# Reading a minibinder's interface with DSCD75

The target is mesenchymal stem cell protein DSCD75 from Gammaproteobacteria, possibly a single domain of it.

Target sequence: MNLYLRLILIIIKSRFKPRLDFTELSVLKFHVLPNDLDINMHMNNGRYNSIMDLGRVDIMLRSGIVKILFKNRWIGIIGSIHTRFRRPLKLFQAYELHSQVIFWDEKWTWIEHKIYSKNKLICSALVQSLVRTKKANISSSELQKEINFNQPTIEITDEIKLLQQFSPLE

The binder has 69 residues and three helices.

Starting design: EPRLIEAMFKLFRVFFEGDDDEEILEALEDLRELLESEGFSDDDEEVREVLEEIERAMEQLRERMRRRQ

Co-folded model of the target and the binder:
């Protein structure tokens, strides 16, 4: 069983949490479980990315994006993930996942993930994503219009400026 | 587990396509019955956590339904 139980937990919790605007911070709390570990008895590096998916799900559920995806038969896709690790997590260690949209251009929405334990940074990631139909990408402005989000563009960070030089594979 | 994936998609549809409290309650009850079945261990921390959240959600729904009269 991959992460389906944790996904179900997030679905249930998100239904009863307050609405979260498109750019607000999502915070989810977890513990490292035995099936998260690699042979070194630390949380598997690939598992961090799977856990980060749950933060994006929380944002999409509470911002109204999932409802728009169902209505229009759109799907979300990931173009790239850039993850940097600083400290490992051990069995039963408690951690928090912080997820937030921090920038977008006309094509891509950029989500920042940070995992903390005891106020120490464990890892950080930047994710490029977009929404599309079977035939075409949906622009950031069209998606934002559908969810009634109307705020000015956020200032791009230097890290994103650098990462933009490496276009996602097509 | 195919049954768990099916229950997850039912929750998505019921929770986020509609707003029918009775349908939501039914979906939660069905999930609880699945997780209490022999295919799932009550020693599993994830199973216990989901069951606890199901009970909290059902209690909130029943209270809202009583107030709506």

The target's site is mostly helical, running from Met1 to Phe16 and taking in Leu33, Leu61, Val66, Lys67 and Phe70. All structures and outcomes here are computed predictions, not laboratory measurements. Each trial makes replacements in the binder's parent sequence, the best design so far.

## Trial 1

Binder Glu53, in helix 3, lies against target Leu9, Ile12 and Lys13, while loop residues Glu1 and Phe40 have no stable contact. What follows from p.Glu1Ala, p.Phe40Gln and p.Glu53Leu?

Result: The variant scores far below the parent sequence. Leu53 keeps the same partners, and the contacts do not explain the drop.

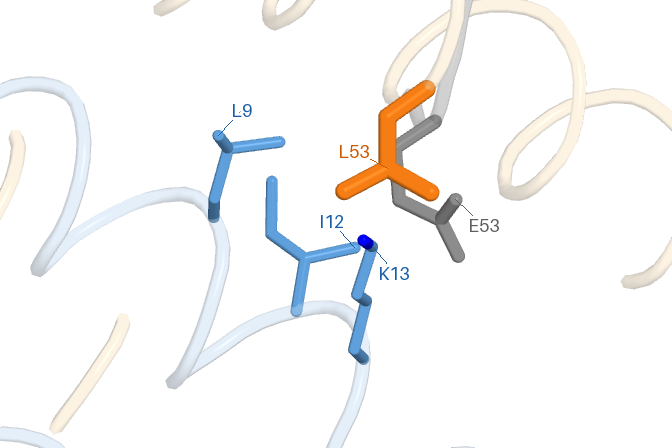
p.Glu53Leu beside target Leu9, Ile12 and Lys13, with the old side chain gray, the new orange and the target's residues blue. Here and below, any dashes link polar atoms that lie close in one sampled model; the description keeps to bonds found in a majority of the models.

## Trial 2

Binder Leu11 touches target Ile12, Glu46 forms a salt bridge with target Arg6, and Leu61 meets target Phe16. How do p.Leu11Phe, p.Glu46Asn and p.Leu61Ile fare?

Result: They score far below the parent sequence. Phe11 adds target Ile11, but Asn46 retains only target Leu5 and Ile61 loses contact. Thinner coverage by helix 3 may be responsible.

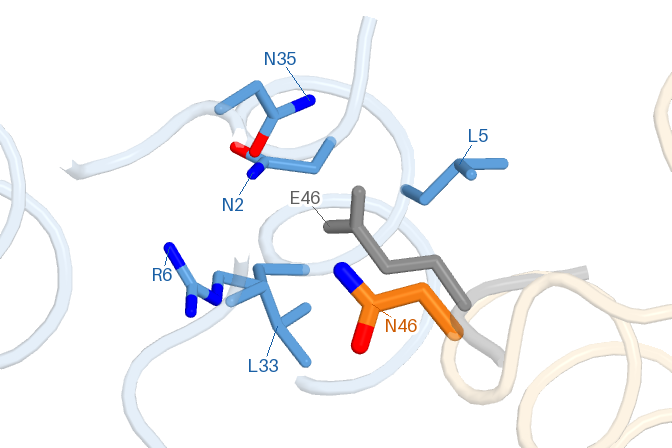
p.Glu46Asn near target Leu5, Arg6 and Leu33.

## Trial 3

In binder helix 2, Leu28 rests on target Ile12 and Leu31 grazes target Ile8 and Ile12. What happens with p.Leu28Arg and p.Leu31Phe, plus p.Glu1Ile outside the interface?

Result: The design scores far below its parent sequence, with no reliable placement on the target. A charge facing hydrophobic residues is one plausible cause.

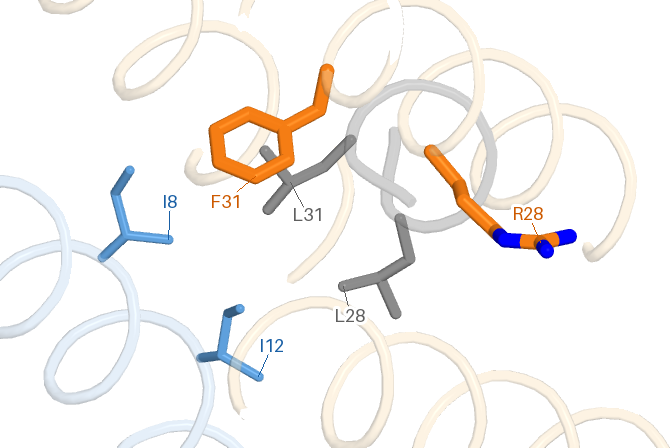
p.Leu31Phe and p.Leu28Arg near target Ile8 and Ile12.

## Trial 4

Binder Phe16 contacts target Arg15 and Leu61, binder Glu17 meets target Phe70, and binder Leu61 meets target Phe16. Where do p.Phe16Lys, p.Glu17Tyr and p.Leu61Tyr lead?

Result: This set scores below the parent sequence. Lys16 reaches target Phe70, Tyr17 loses contact, and Tyr61 adds a hydrogen bond to target Arg15. Lysine's charge may suit this hydrophobic patch poorly.

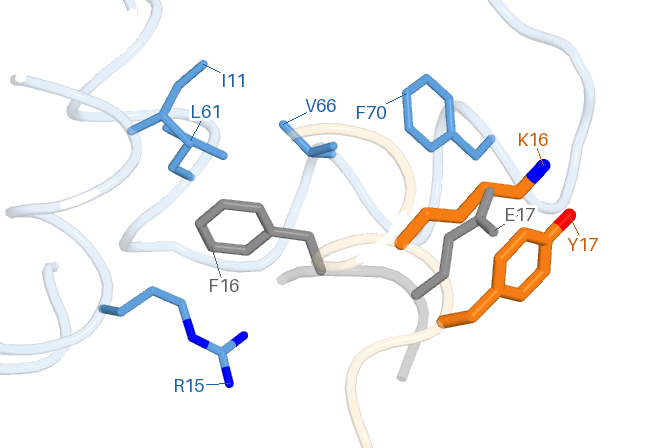
p.Phe16Lys and p.Glu17Tyr near target Arg15, Leu61 and Phe70.

## Trial 5

Binder Phe15 covers target Ile11, Ile12 and Arg15, and binder Phe16 adjoins target Arg15 and Leu61. What do p.Phe15Ile and p.Phe16Val do, alongside p.Asp42Glu in a loop without target contact?

Result: The variant scores above the parent sequence and replaces it. Ile15 keeps only target Arg15, Val16 meets target Val66, Lys67 and Phe70, and binder Asp21 gains a salt bridge with Arg15. Smaller side chains may let helix 1 settle more comfortably.

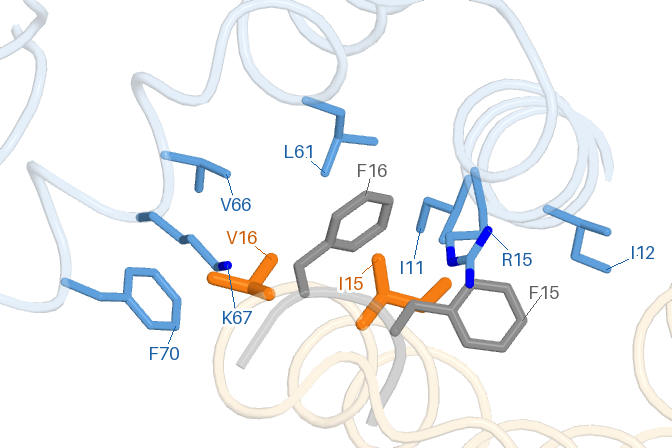
p.Phe16Val and p.Phe15Ile amid target Arg15, Val66, Lys67 and Phe70.

## Trial 6

Binder Val16 faces target Val66, Lys67 and Phe70, and Leu28 faces target Ile12. Binder Glu46 pairs with target Arg6 and hydrogen-bonds to target Asn35. What comes of p.Val16Tyr, p.Leu28Phe and p.Glu46Met?

Result: Together they score far below the parent sequence. Phe28 adds target Phe16, Met46 loses both polar bonds, and Tyr16 exchanges its partners for target Leu61. The tyrosine may be too bulky there.

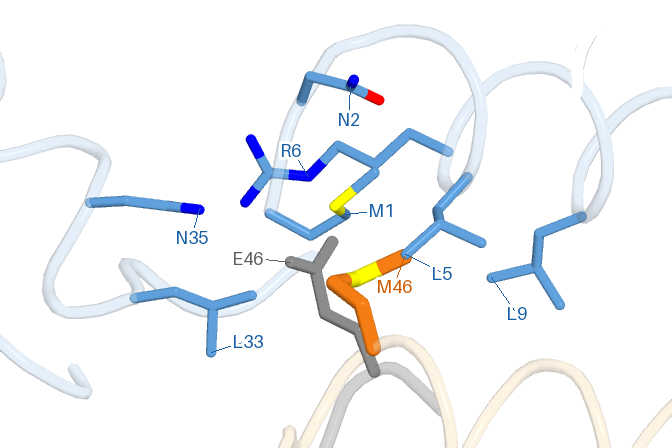
p.Glu46Met near target Leu5, Arg6, Leu33 and Asn35.

## Trial 7

Binder Phe12 contacts target Ile11, Leu61, Val66 and Phe70. In helix 3, Glu46 pairs with target Arg6, Glu53 lies over target Leu9, Ile12 and Lys13, and Arg64 sits near target Arg15. How do p.Phe12Leu, p.Glu46Leu, p.Glu53Leu and p.Arg64Gln compare?

Result: Scoring above the parent sequence, all four are carried forward. Leu12 keeps target Ile11 and Phe70, Leu46 covers target Asn2, Leu5, Arg6 and Leu33, and Leu53 keeps its partners. Gln64 hydrogen-bonds to target Arg15. Relief of charge repulsion may help, though no replacement is isolated.

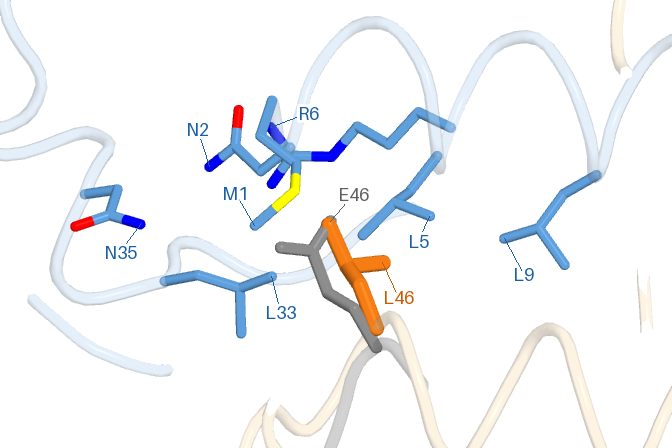
p.Glu46Leu near target Asn2, Leu5, Arg6 and Leu33.

## Trial 8

Binder Arg13 brushes target Phe70, Phe40 touches target Met1, and Leu61 touches target Phe16. What is the effect of p.Arg13His, p.Phe40Ile and p.Leu61Arg?

Result: The design scores far below its parent sequence. His13 meets target Phe70, Ile40 loses contact, and Arg61 approaches target Arg15, which loses its bonds to binder Asp21 and Gln64. Repulsion between the arginines is a likely contributor.

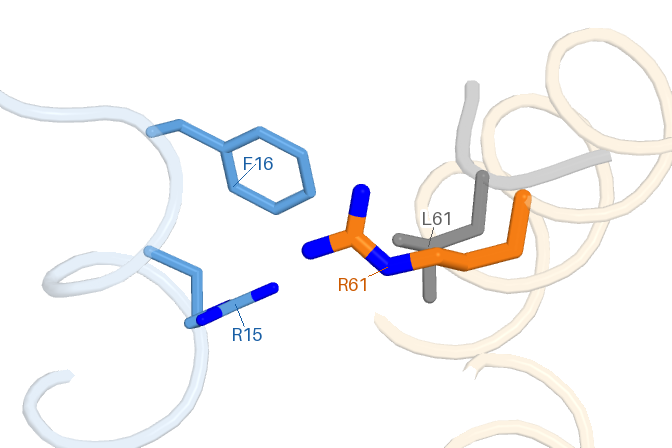
p.Leu61Arg near target Arg15 and Phe16.

## Trial 9

Binder Ile15 touches target Ile11 and Arg15, Leu53 covers target Leu9, Ile12 and Lys13, Gln64 bonds to target Arg15, and Arg67 has no stable partner. What about p.Ile15Val, p.Leu53Glu, p.Gln64Glu and p.Arg67Ala?

Result: They score about level with the parent sequence, which stays. Val15 keeps only target Ile11, Glu53 keeps all three partners, and Glu64 forms a salt bridge with target Arg15. Glutamate's carbon stem may partly stand in for leucine at 53.

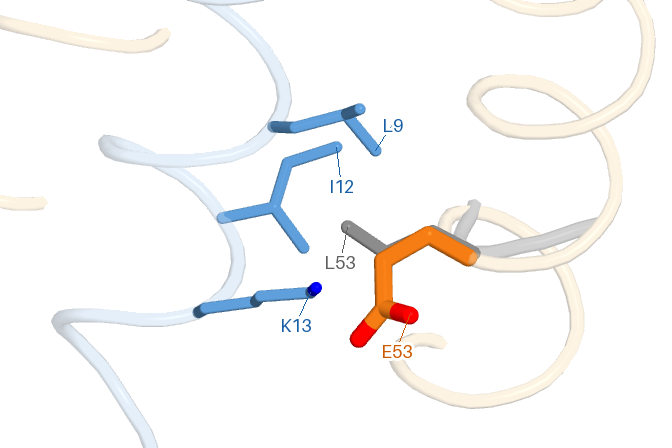
p.Leu53Glu beside target Leu9, Ile12 and Lys13.

## Trial 10

Binder Phe40 meets target Met1, Leu46 spans target Asn2, Leu5, Arg6 and Leu33, and Glu49 meets target Leu9. How do p.Phe40Asn, p.Leu46Glu and p.Glu49Asp perform?

Result: The variant roughly ties the parent sequence and is not adopted. Asn40 loses contact and Asp49 only skims target Leu9. Glu46 restores the salt bridge to target Arg6, perhaps offsetting lost packing.

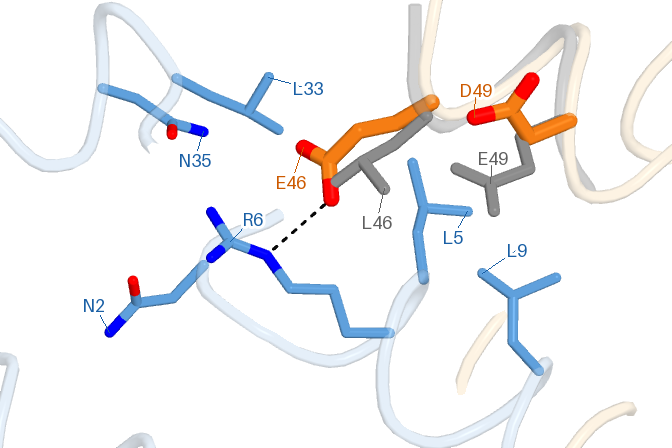
p.Leu46Glu and p.Glu49Asp near target Leu5, Arg6, Leu9 and Leu33.

## Trial 11

Binder Met8 nestles among target Tyr4, Leu7, Ile8 and Ile11. Binder Leu28 touches target Ile12, while Glu49 and Leu53 share target Leu9. What follows from p.Met8Leu, p.Leu28Phe, p.Glu49Trp and p.Leu53Gln?

Result: This combination scores below the parent sequence. Phe28 gains target Phe16, but Leu8 misses target Tyr4, Trp49 hardly reaches target Leu9, and Gln53 retains only Leu9. The lost packing probably outweighs the gain.

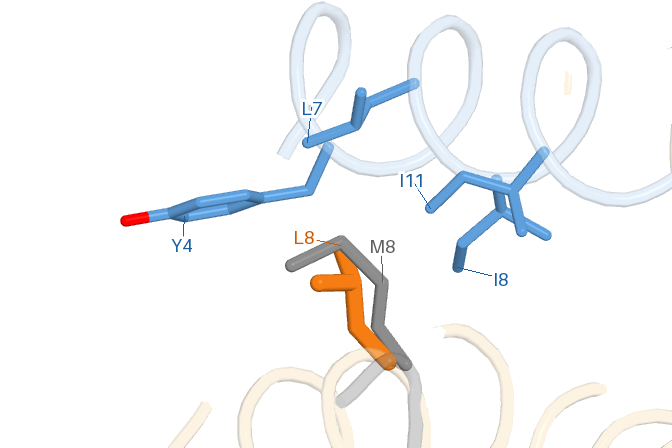
p.Met8Leu among target Tyr4, Leu7, Ile8 and Ile11.

## Trial 12

Binder Leu4 contacts target Met1, Leu5 and Ile8, Glu17 contacts target Phe70, and Val47 grazes target Leu5. What do p.Leu4Val, p.Glu17Lys and p.Val47Thr bring?

Result: The design scores much like the parent sequence, which is retained. Val4, Lys17 and Thr47 only brush target Ile8, Lys67 and Leu5 respectively, suggesting that these positions tolerate change.

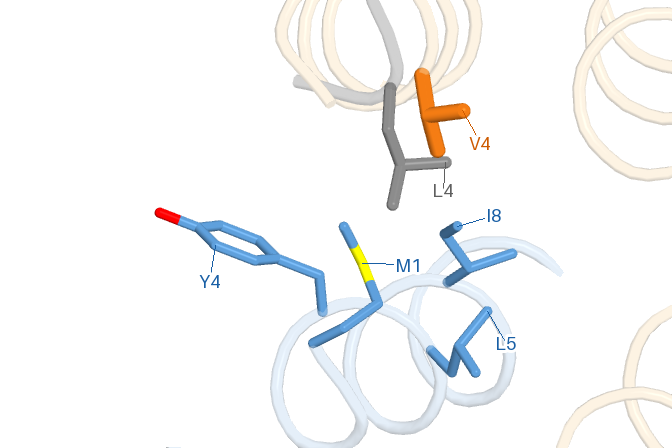
p.Leu4Val near target Met1, Leu5 and Ile8.

## Trial 13

Binder Leu12 meets target Ile11 and Phe70, Glu17 also meets Phe70, and Val50 meets target Leu5 and Leu9. How do p.Leu12Phe, p.Glu17Val and p.Val50Met fare?

Result: They score below the parent sequence. Val17 keeps target Phe70 and Met50 adds target Ile8, but binder Met8, Leu11 and Phe12 all lose target Ile11. Added bulk may shift helix 1.

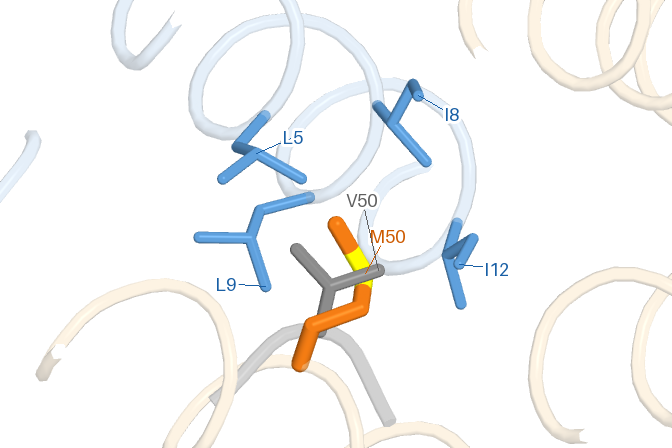
p.Val50Met near target Leu5, Ile8 and Leu9.

## Trial 14

Binder Ile15 touches target Ile11 and Arg15, Leu31 touches target Ile8, and Leu46 covers the patch around target Leu5, which Val47 skims. What happens with p.Ile15Thr, p.Leu31Tyr, p.Leu46Tyr and p.Val47Leu?

Result: The set scores far below the parent sequence. Tyr46 gains a hydrogen bond to target Arg6, but Thr15 loses target Arg15, and binder Met8 and Leu11 lose target Ile11. The larger side chains may pry helix 1 away.

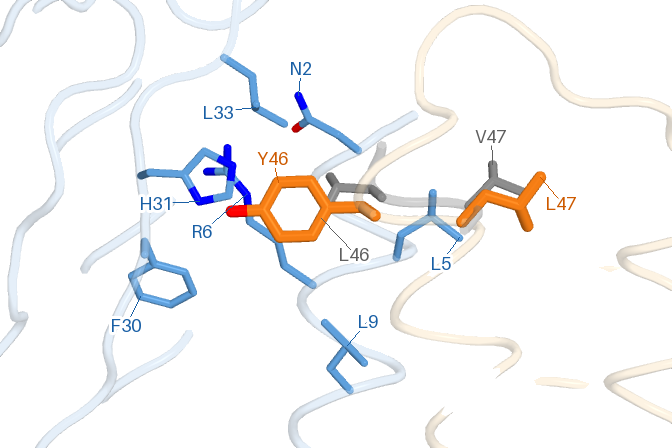
p.Leu46Tyr and p.Val47Leu near target Leu5, Arg6, Leu9 and Leu33.

## Trial 15

Binder Met8 and Leu12 share target Ile11, while Asp21 and Gln64 both bond to target Arg15. Where do p.Met8Tyr, p.Leu12Val, p.Asp21Gln and p.Gln64Asp lead?

Result: This variant scores far below the parent sequence. Val12 keeps its partners, Tyr8 loses target Tyr4 and Ile8, and neither Gln21 nor Asp64 bonds to target Arg15. Both the packing and polar losses could contribute.

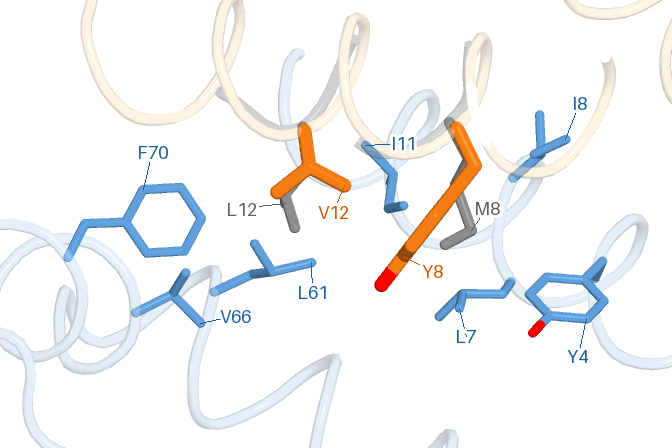
p.Met8Tyr and p.Leu12Val near target Tyr4, Ile8, Ile11 and Phe70.

## Trial 16

Binder Ile5 and Met8 contact target Tyr4, Leu28 contacts target Ile12, and Val50 contacts target Leu5 and Leu9. What comes of p.Ile5Ala, p.Met8Tyr, p.Leu28Arg and p.Val50Ile?

Result: The design scores far below the parent sequence, and its position on the target is uncertain. Both trials containing p.Leu28Arg end this way, which implicates the charge without isolating it.

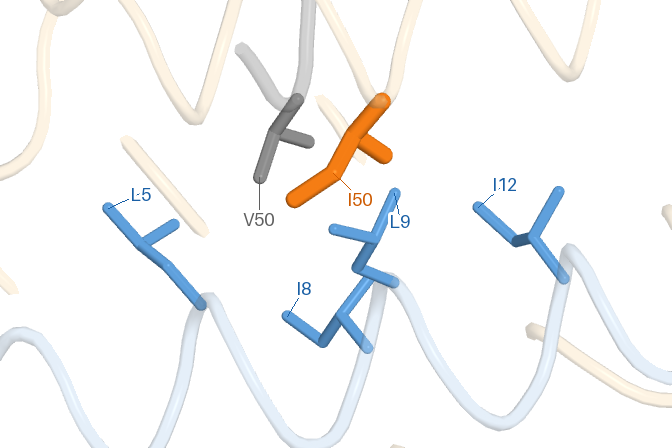
p.Val50Ile near target Leu5, Ile8, Leu9 and Ile12.

## What the target wants

The best design comes from trial 7 and includes the replacements of trial 5. It scores above the start, with a confidently predicted interface.

Final design: EPRLIEAMFKLLRVIVEGDDDEEILEALEDLRELLESEGFSEDDELVREVLELIERAMEQLREQMRRRQ

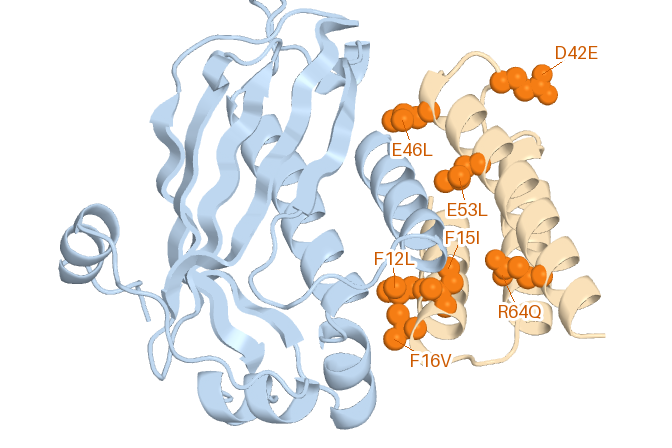
The final complex, with the target pale blue, the binder pale orange and side chains differing from the start as orange spheres.

The predictions favor moderately sized hydrophobic side chains along the target's first helix. Binder Met8, Leu11, Leu12 and Ile15 surround target Ile11, binder Leu28 and Leu31 cover target Ile12 and Ile8, and binder Val50 and Leu61 meet target Leu9 and Phe16. A compact Val16 on the binder suits the patch around target Phe70.

Binder positions 46 and 53 appear to accept leucine or glutamate. Target Arg15 is best served in these models by binder Asp21, with glutamine or glutamate at 64.

Because replacements always come in groups, the warnings are inferences. The predictions favor avoiding arginine at binder positions 28 and 61, and aromatic rings at 8, 16 and 31.